Shaping a minibinder against a phytanoyl-CoA dioxygenase

A tryptophan sits on a helix of our target, a phytanoyl-CoA dioxygenase from Bruchini, close to the edge of a beta strand. That corner belongs to the site covered by a 65-residue minibinder. The target sequence may represent only one domain of the protein.

Target: MLINKPPDSDPDFSLHPLHQDLQYFPFRPANRIAASWTAMERVDQSNGCLYVVPGSHLDGILYKHEIFLLKTSKHTLYDGVQGKEHLEKVHVVMEKGDTVFFHPLLLHGSGPNSTKGFRKAISCHYADTNCYFIDVRGTDQEDLMKRIEELSVKLSAPLHYVDIWKAKSRLVRGPPGNFQKLDSHL

Starting binder: EEISFEEALRIAEKAADDLIKMTGADPDEPNFVVFVQIIDGDDEFDFPEQLLLDALEEMKEREES

Backbone model:
């Protein structure tokens, strides 16, 4: 994923709220999923580097995420965890080409970009081919699934949430697994 | 200057190799898929909605090839 972070004109804007990437995934187990984030230029607090809550993945809890509307953005809705503002955060300063790896339950986000330039990065997620899909109906992940499936209907291209992730997956190593099965039943 | 999707994939594969080394996994054992997300960090894009748009575009390309 190439990420450009535009300059901020409002000091209260452009926080990527504290979140856990697992919120987006309808597949498990979490310990067979990993993220990488590669800086395509030097990043630090001035241009919106990542911040993490060290060890926050260890309790194994996917917290409830809520939708935030940022005051300075017309259409930017972020899913974020509330009530964790007191946790100690560590900024991840990186040189061009540095890569950080993190667990899908790690609480993290990014700060504002106070520079005139865009911050660029590549974001990846890796999943064991034998990760299994779950039904997120009746869980805290349901609202995100519904928002995305409803958008697909509005675009006249209705899709089940699981099929979106199957379509996005790229088999890198090993024999085909659950992401490559054409049957969309869980 | 600009990063092509092909370059992003090479970065993704290198990072996967580094992850295998860091974890001590046998390089012949891990079987995985990757999700490479090239989201321009423009504040106009919501990640989940962009995921759907990218998936639809990729499905169209597969059908046309």
């Amino acid at each position: 994923m190439l990420i450009n972070k535009p300059p901020d004109s409002d000091p209260d804007f452009s926080l990527h709220p504290l979140h856990q990437d697992l919120q987006y995934f309808p597949f498990r187990p979490a310990n067979r999923i990993a993220a990488s984030w590669t800086a395509m230029e030097r990043v630090d607090q001035s241009n919106g580097c990542l911040y993490v809550v060290p060890g926050s993945h260890l309790d194994g809890i996917l917290y409830k995420h809520e939708i935030f509307l940022l005051k300075t953005s017309k259409h930017t809705l972020y899913d974020g965890v509330q009530g964790k503002e007191h946790l100690e955060k560590v900024h991840v300063v990186m040189e061009k080409g540095d890569t950080v790896f993190f667990h899908p339950l790690l609480l993290h986000g990014s700060g504002p970009n106070s520079t005139k330039g865009f911050r660029k990065a590549i974001s990846c997620h890796y999943a064991d081919t034998n990760c299994y899909f779950i039904d997120v109906r009746g869980t805290d992940q349901e609202d995100l699934m519904k928002r995305i499936e409803e958008l697909s209907v509005k675009l006249s291209a209705p899709l089940h949430y699981v099929d979106i992730w199957k379509a996005k997956s790229r088999l890198v190593r090993g024999p085909p697994g659950n992401f490559q099965k054409l049957d969309s039943h869980l | 200057e600009e990063i092509s999707f092909e370059e992003a994939l090479r970065i993704a594969e290198k990072a996967a190799d580094d992850l295998i080394k860091m974890t001590g996994a046998d390089p012949d054992e891990p079987n995985f898929v990757v999700f490479v997300q090239i989201i321009d960090g423009d504040d106009e894009f919501d990640f989940p909605e962009q995921l759907l748009l990218d998936a639809l575009e990729e499905m169209k390309e597969r059908e046309e090839s």

Every structure and every change in binding here is computed by modelling each variant, and nothing is measured.

The binder has two helices with a strand between them. Its first helix lies across the target's F101, I122 and Y126. Its strand pairs with the target's backbone at S123, H125 and A127, and passes the tryptophan, W165. Its second helix rests on the target's helical surface from L144 to K168. Mutations always refer to the binder, and each step is compared with the working design, the best so far.

Suppose we introduce I38A/D54S. What happens to binding? It is predicted to decrease. On the strand, I38 has no steady partner, and the alanine reaches the target's M1. In the second helix, S54 forms a hydrogen bond with the target's K168, which the aspartate only grazes. These new contacts do not explain the loss, though trimming an isoleucine may weaken the binder's own packing. We keep the starting design.

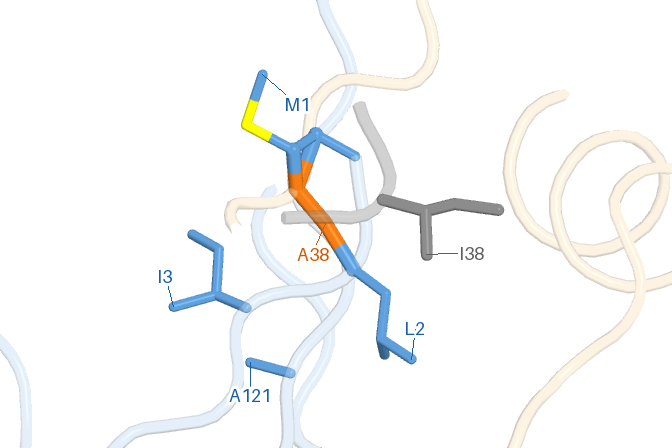
I38A near the target's M1, L2, I3 and A121, with the old side chain gray, the new one orange and target residues blue. Each close-up shows one of several predicted models, with close polar atoms joined by dashes; the text goes by what most predictions agree on, which may be fewer bonds.

Does D42K/E44K favour binding or disfavour it? The prediction favours it. Both positions lie in the loop after the strand, and neither holds a steady target contact before or after, so direct contacts offer no explanation. Turning two acids into bases may ease repulsion within a very acidic stretch of the binder. Both lysines enter the working design.

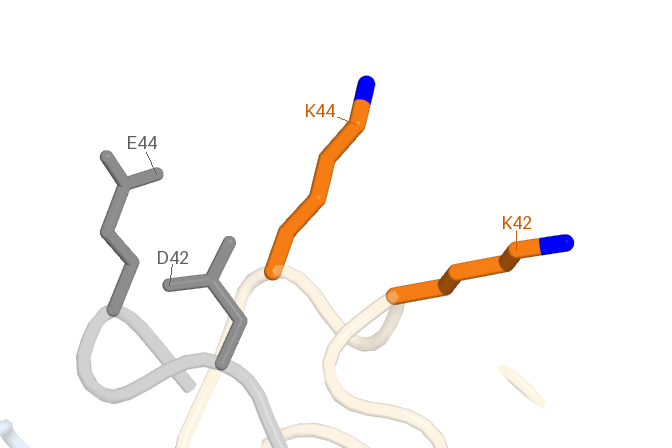
D42K and E44K, with the old binder laid onto the new pose and no target residue near enough to draw.

What would you predict for target engagement after A15L/N31R/Q37R? Probably stronger engagement. In the first helix, A15 touches only the target's F101, while the longer leucine also reaches T99, plausibly covering more nonpolar surface. At the start of the strand, R31 gives up the asparagine's backbone hydrogen bond to the target's T129, but lies along D128, T129 and N130 and forms a salt bridge with D128. R37 keeps the backbone bond to the target's S123. The credit cannot be divided, and all three are carried forward.

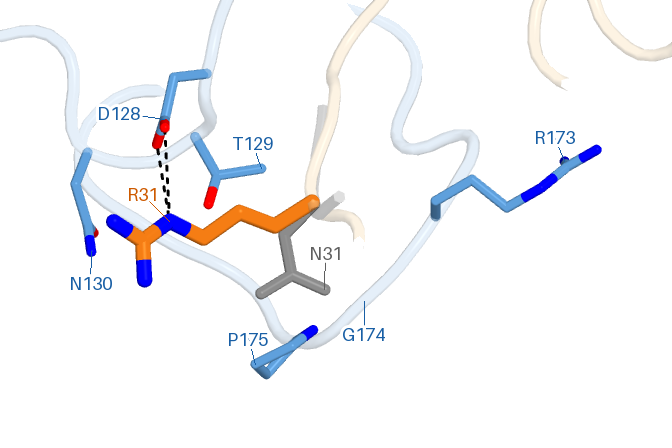
N31R beside the target's D128, T129, N130, R173 and G174.

Relative to the working design, would I39T/D40K/F47M be expected to raise or lower the predicted binding? Lower it, most likely. At the strand's end, T39 keeps the backbone pairing with the target's A121 and adds a hydrogen bond there, but loses the isoleucine's packing against F118 and A121. Loop position 40 only skims the target with either charge. Further along the loop, F47 rests on the target's Y24, whereas methionine finds no steady partner. An extra hydrogen bond seems poor payment for that nonpolar contact, and we discard the set.

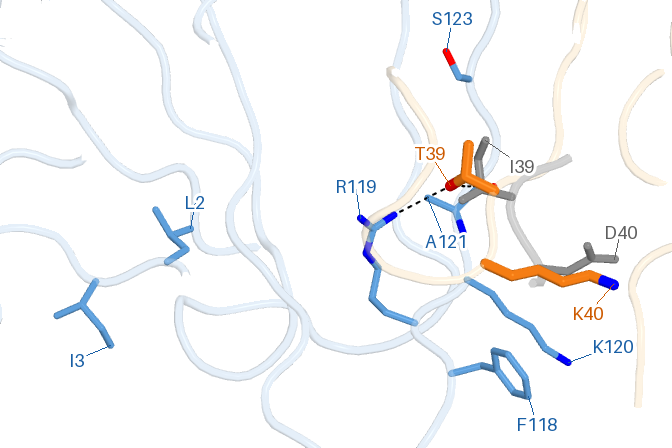
I39T and D40K near the target's F118, R119, K120 and A121.

How would you characterise the impact of F35R/E49N on the bound state? The modelled complex is greatly destabilised. In mid-strand, F35 nestles among the target's F27, H125, W165, K168, S169 and F179. Arginine keeps the backbone bond to H125 but packs only against W165, and a charge probably suits this largely aromatic pocket badly. In the second helix, N49 loses both the glutamate's salt bridge to the target's R147 and its contact with L151. Either loss could matter, and neither mutation is kept.

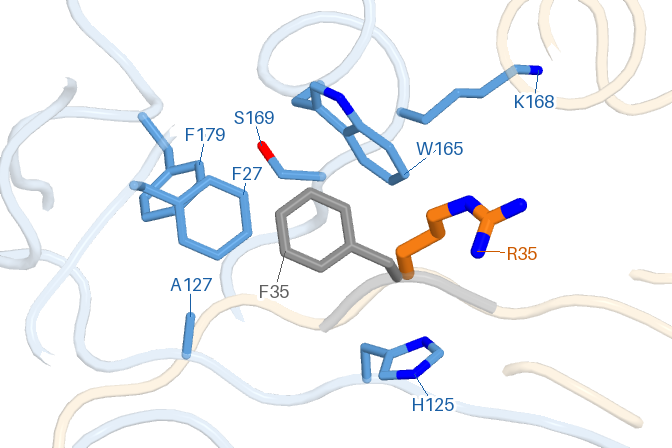
F35R among the target's F27, H125, W165, K168, S169 and F179.

Does binding survive R31H/E58D intact? Yes, it is predicted to stay about the same. H31 gives up the salt bridge to the target's D128 and makes a backbone hydrogen bond with T129, as the original asparagine does. In the second helix, the shorter D58 still pairs with the target's K168. The bridge to D128 therefore looks dispensable. With no clear gain, the working design stands.

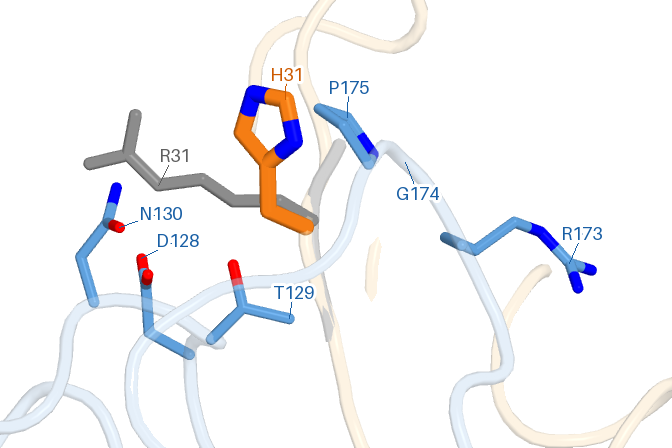
R31H beside the target's D128, T129 and N130.

Now we introduce P30A/L51I. What happens to binding? It is predicted to increase. In the loop before the strand, alanine loses the proline's packing on the target's R173 and its backbone bond to G174, and barely reaches either. In the second helix, L51 touches only the target's W165 in the working design, while isoleucine meets Y24, W165 and K168. Its branched shape may fit better between the aromatic rings, although the two mutations are not tested apart. Both join the working design.

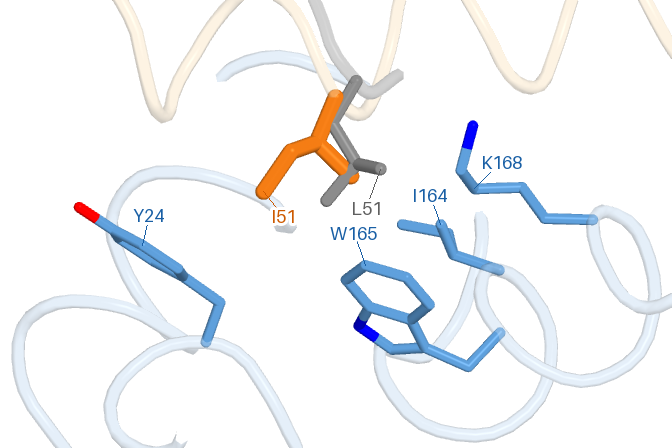
L51I among the target's Y24, I164, W165 and K168.

Is E13D/L52E favourable or unfavourable for binding? Unfavourable, by the prediction. In the first helix, D13 gains a salt bridge to the target's R173 but loses the glutamate's contact with V172. In the second, L52 lies on the target's L151, S152 and I164, and glutamate abandons these for R147 and I148. The binder's I51 also loses the target's Y24. The new salt bridges apparently cannot replace that packing, so we keep neither mutation.

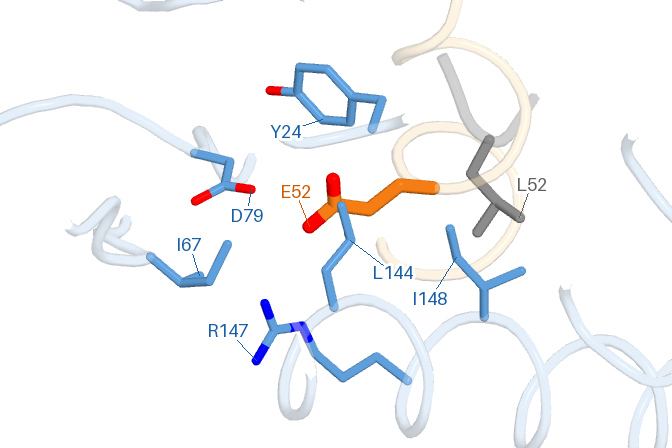
L52E near the target's L144, R147 and I148, with the old binder laid onto the new pose.

Can you predict the consequence of R37Y/A55E for engagement? Probably much weaker engagement. Y37 loses the backbone bond to the target's S123, instead bonding with L2 and packing on M1. Its strand neighbours V34 and I39 lose contact with the target's C124 and W37, respectively, which suggests disturbed pairing. In the second helix, E55 adds the target's A167 to the alanine's contact with K168, but forms no salt bridge and may be cramped there. The pair is dropped.

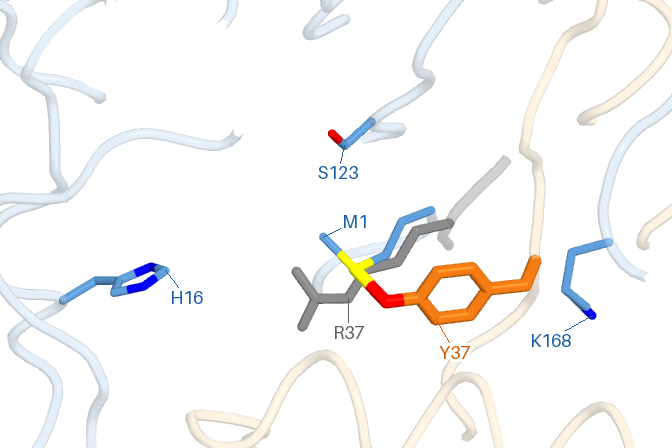
R37Y near the target's M1, H16, S123 and K168.

Would P48E/E58W raise or lower the modelled binding, compared with the working design? Lower it, most likely. At the head of the second helix, P48 sits on the target's Y24 and L144. Glutamate keeps L144, adds I148 and pairs with R147, but leaves Y24 and approaches the like-charged D79. The binder's E49 meanwhile loses its own bridge to R147. W58 trades the salt bridge with the target's K168 for packing on K168 and R170. The charges seem less well matched overall, and the working design stays.

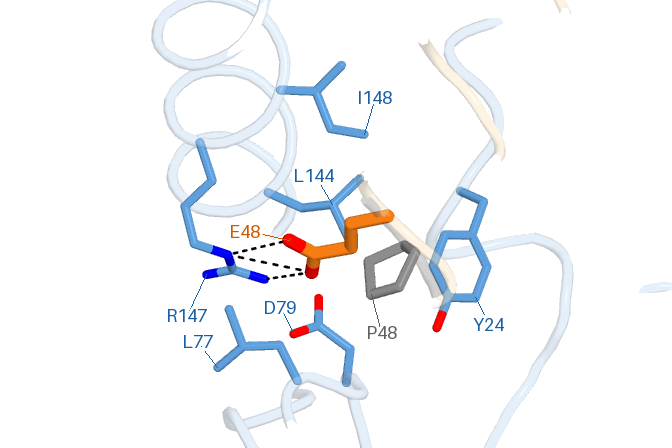
P48E among the target's Y24, D79, L144, R147 and I148.

What does L15M/F35V/D54N do to the bound state? It is predicted to destabilise it. M15 touches the same target residues as leucine, T99 and F101, and N54 settles against the target's K168. V35 keeps its backbone bond and its contacts with the target's W165, K168 and S169, but no longer packs on F27, H125 or F179. An underfilled pocket is the likeliest cause, suggesting that size matters here as well as nonpolar character. None of the three is retained.

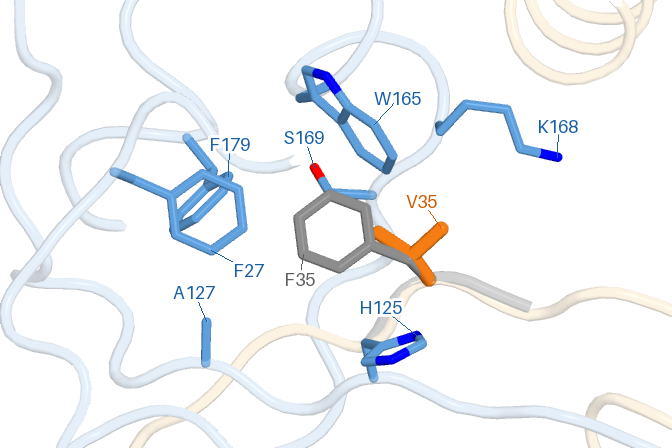
F35V among the target's F27, H125, W165, K168, S169 and F179.

Does binding come through I51K/R62K intact? No, it is predicted to weaken. K51 loses the isoleucine's hold on the target's Y24, W165 and K168. Near the end of the same helix, R62 hydrogen-bonds to the backbone of the target's A167 and S169, while lysine finds no steady partner despite having the same charge. The pose shifts, and the binder's P48 and E49 lose the target's L144 and R147. The helix seems to have loosened at both ends, so we go back.

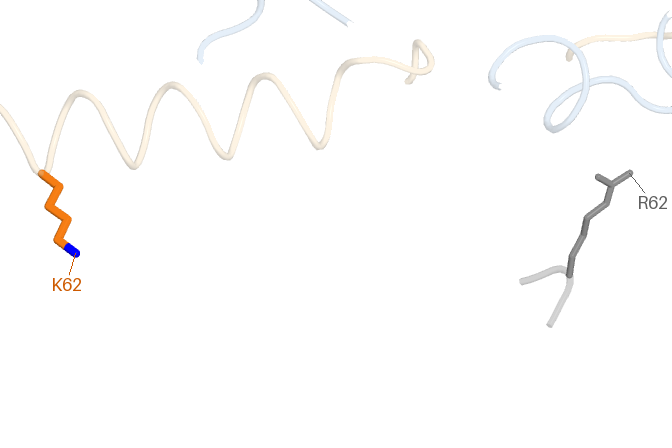
R62K, with the old binder laid onto the new pose and no target residue close enough to show.

Say we introduce G41F/P48I/E49K. How does binding respond? The modelled binding decreases. In the loop, F41 packs on the target's F118, which glycine hardly touches. I48 keeps the proline's contacts with the target's Y24 and L144 and adds I148. K49 still touches the target's L151, but the salt bridge to R147 is gone. That charge reversal may outweigh the added packing, as may losing a glycine and a proline that help shape the backbone. We set these aside.

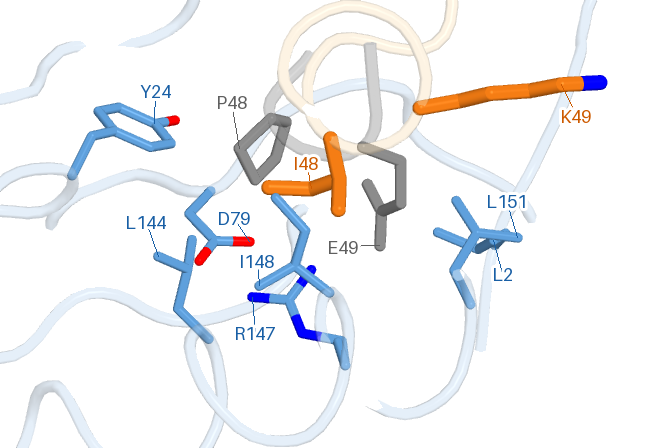
P48I and E49K near the target's Y24, L144, R147, I148 and L151.

Does A30E/I51R favour binding or disfavour it? The prediction strongly disfavours it. E30 gains a salt bridge to the target's R32, where alanine has almost no contact. R51 still touches the target's Y24 and W165 but loses K168. The contact changes look modest for so large a fall. Since lysine at 51 also appears in a losing variant, a positive charge between these rings and near K168 is a reasonable suspect. The working design is unchanged.

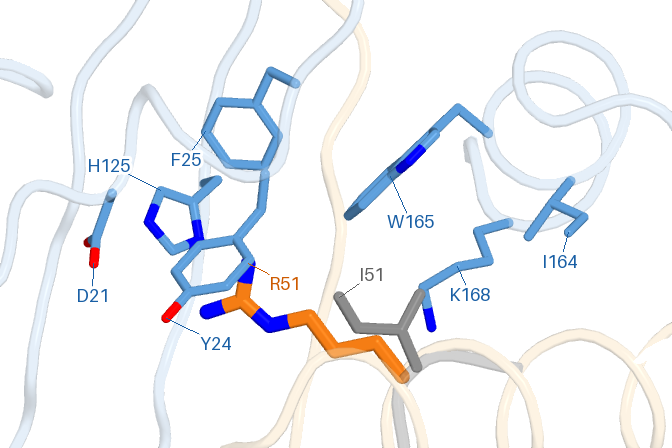
I51R among the target's Y24, H125, I164, W165 and K168.

What do you predict for engagement with F32I/V34A/D54L? Probably far weaker engagement, and the variant has no reliable modelled pose from which to read contacts. In the working design, F32 makes backbone bonds with the target's V172 and R173 and packs on R173. V34 lies against the target's C124, Y126 and V172, while D54 only brushes K168. Shrinking two strand residues may undermine the central pairing or the binder's fold. All three are discarded.

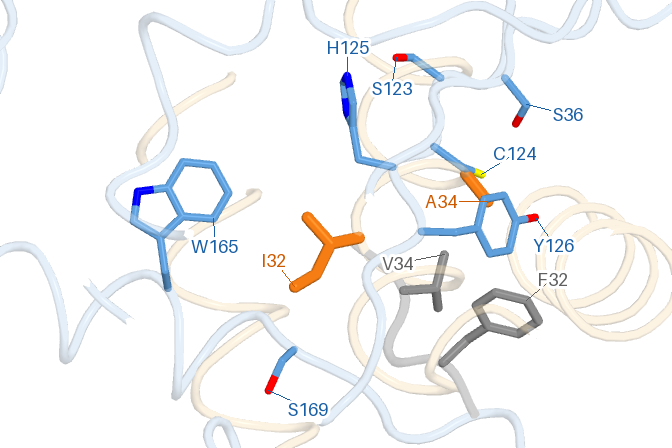
F32I and V34A near the target's C124, H125 and Y126, with the variant laid onto the earlier design's pose.

Relative to the working design, should F45W/E49S/L52F raise or lower the predicted binding? Lower it, most likely. In the loop, W45 all but loses the phenylalanine's contact with the target's L151. S49 is too short to keep the glutamate's hold on the target's R147 and L151. F52 retains the leucine's partners and spreads onto the target's L155, A157 and L159. Whatever that wider contact is worth, it does not rescue the set, which we drop.

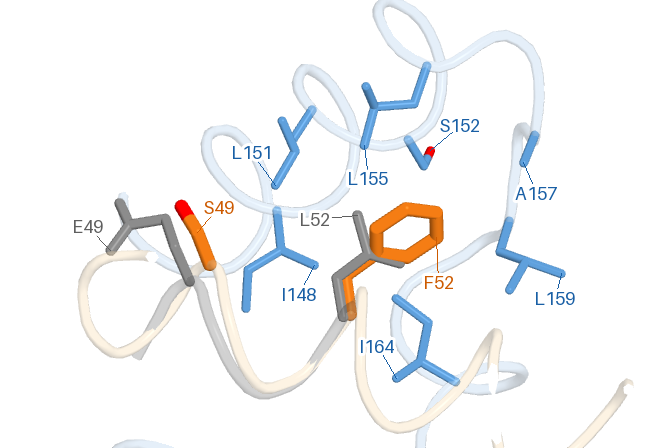
L52F and E49S near the target's I148, L151, S152, L155, A157, L159 and I164.

How would you describe the effect of L15E/F32L/F35L on the bound state? It is predicted to be severely destabilised, with no dependable pose. E15 puts a charge where leucine covers the target's T99 and F101. L32 removes the ring lying on the target's R173, and L35 removes the one in the W165 pocket. Any of these could contribute, though both variants lacking a dependable pose replace F32. The working design stays as it is.

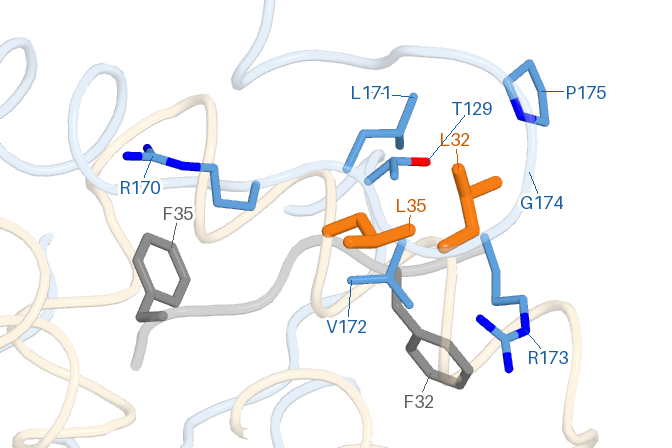
F32L and F35L, with the variant laid onto the earlier design's pose and the target's T129, R170, L171, V172 and R173 drawn.

The best design overall carries A15L/P30A/N31R/Q37R/D42K/E44K/L51I. Its predicted binding is far better than that of the starting design, and its interface is modelled with confidence.

Final binder: EEISFEEALRIAEKLADDLIKMTGADPDEARFVVFVRIIDGKDKFDFPEQILLDALEEMKEREES

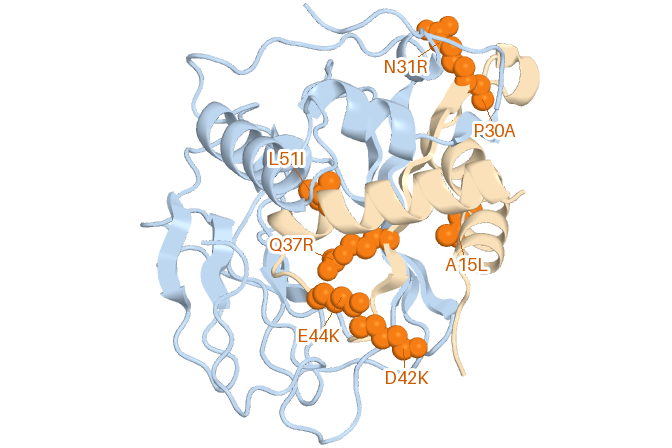
The whole final complex, with the target pale blue, the binder pale orange and the side chains that differ from the start as orange spheres.

So what does this target want? Because mutations arrive in groups, each preference is an inference. The predictions favour a binder strand that pairs with the target's backbone from A121 to A127 and along R170 to R173. On that strand they favour a large aromatic at 35 for the W165 pocket, phenylalanine at 32, and branched nonpolar residues at 34 and 39. Position 31 accepts arginine or histidine.

On either side, they favour leucine at binder position 15 over the target's F101, phenylalanine at 47 against Y24, isoleucine at 51 between Y24 and W165, and leucine at 52 on L151 and I164. Around those sit a glutamate at 49 for the target's R147, an acid at 58 for K168, and an arginine at 62 for the backbone near A167. Lysines at 42 and 44 are favoured even without direct contact.

The predictions argue against charges at binder positions 15, 35, 51 and 52, against smaller side chains in the heart of the strand, and against giving up nonpolar packing for an extra salt bridge or hydrogen bond.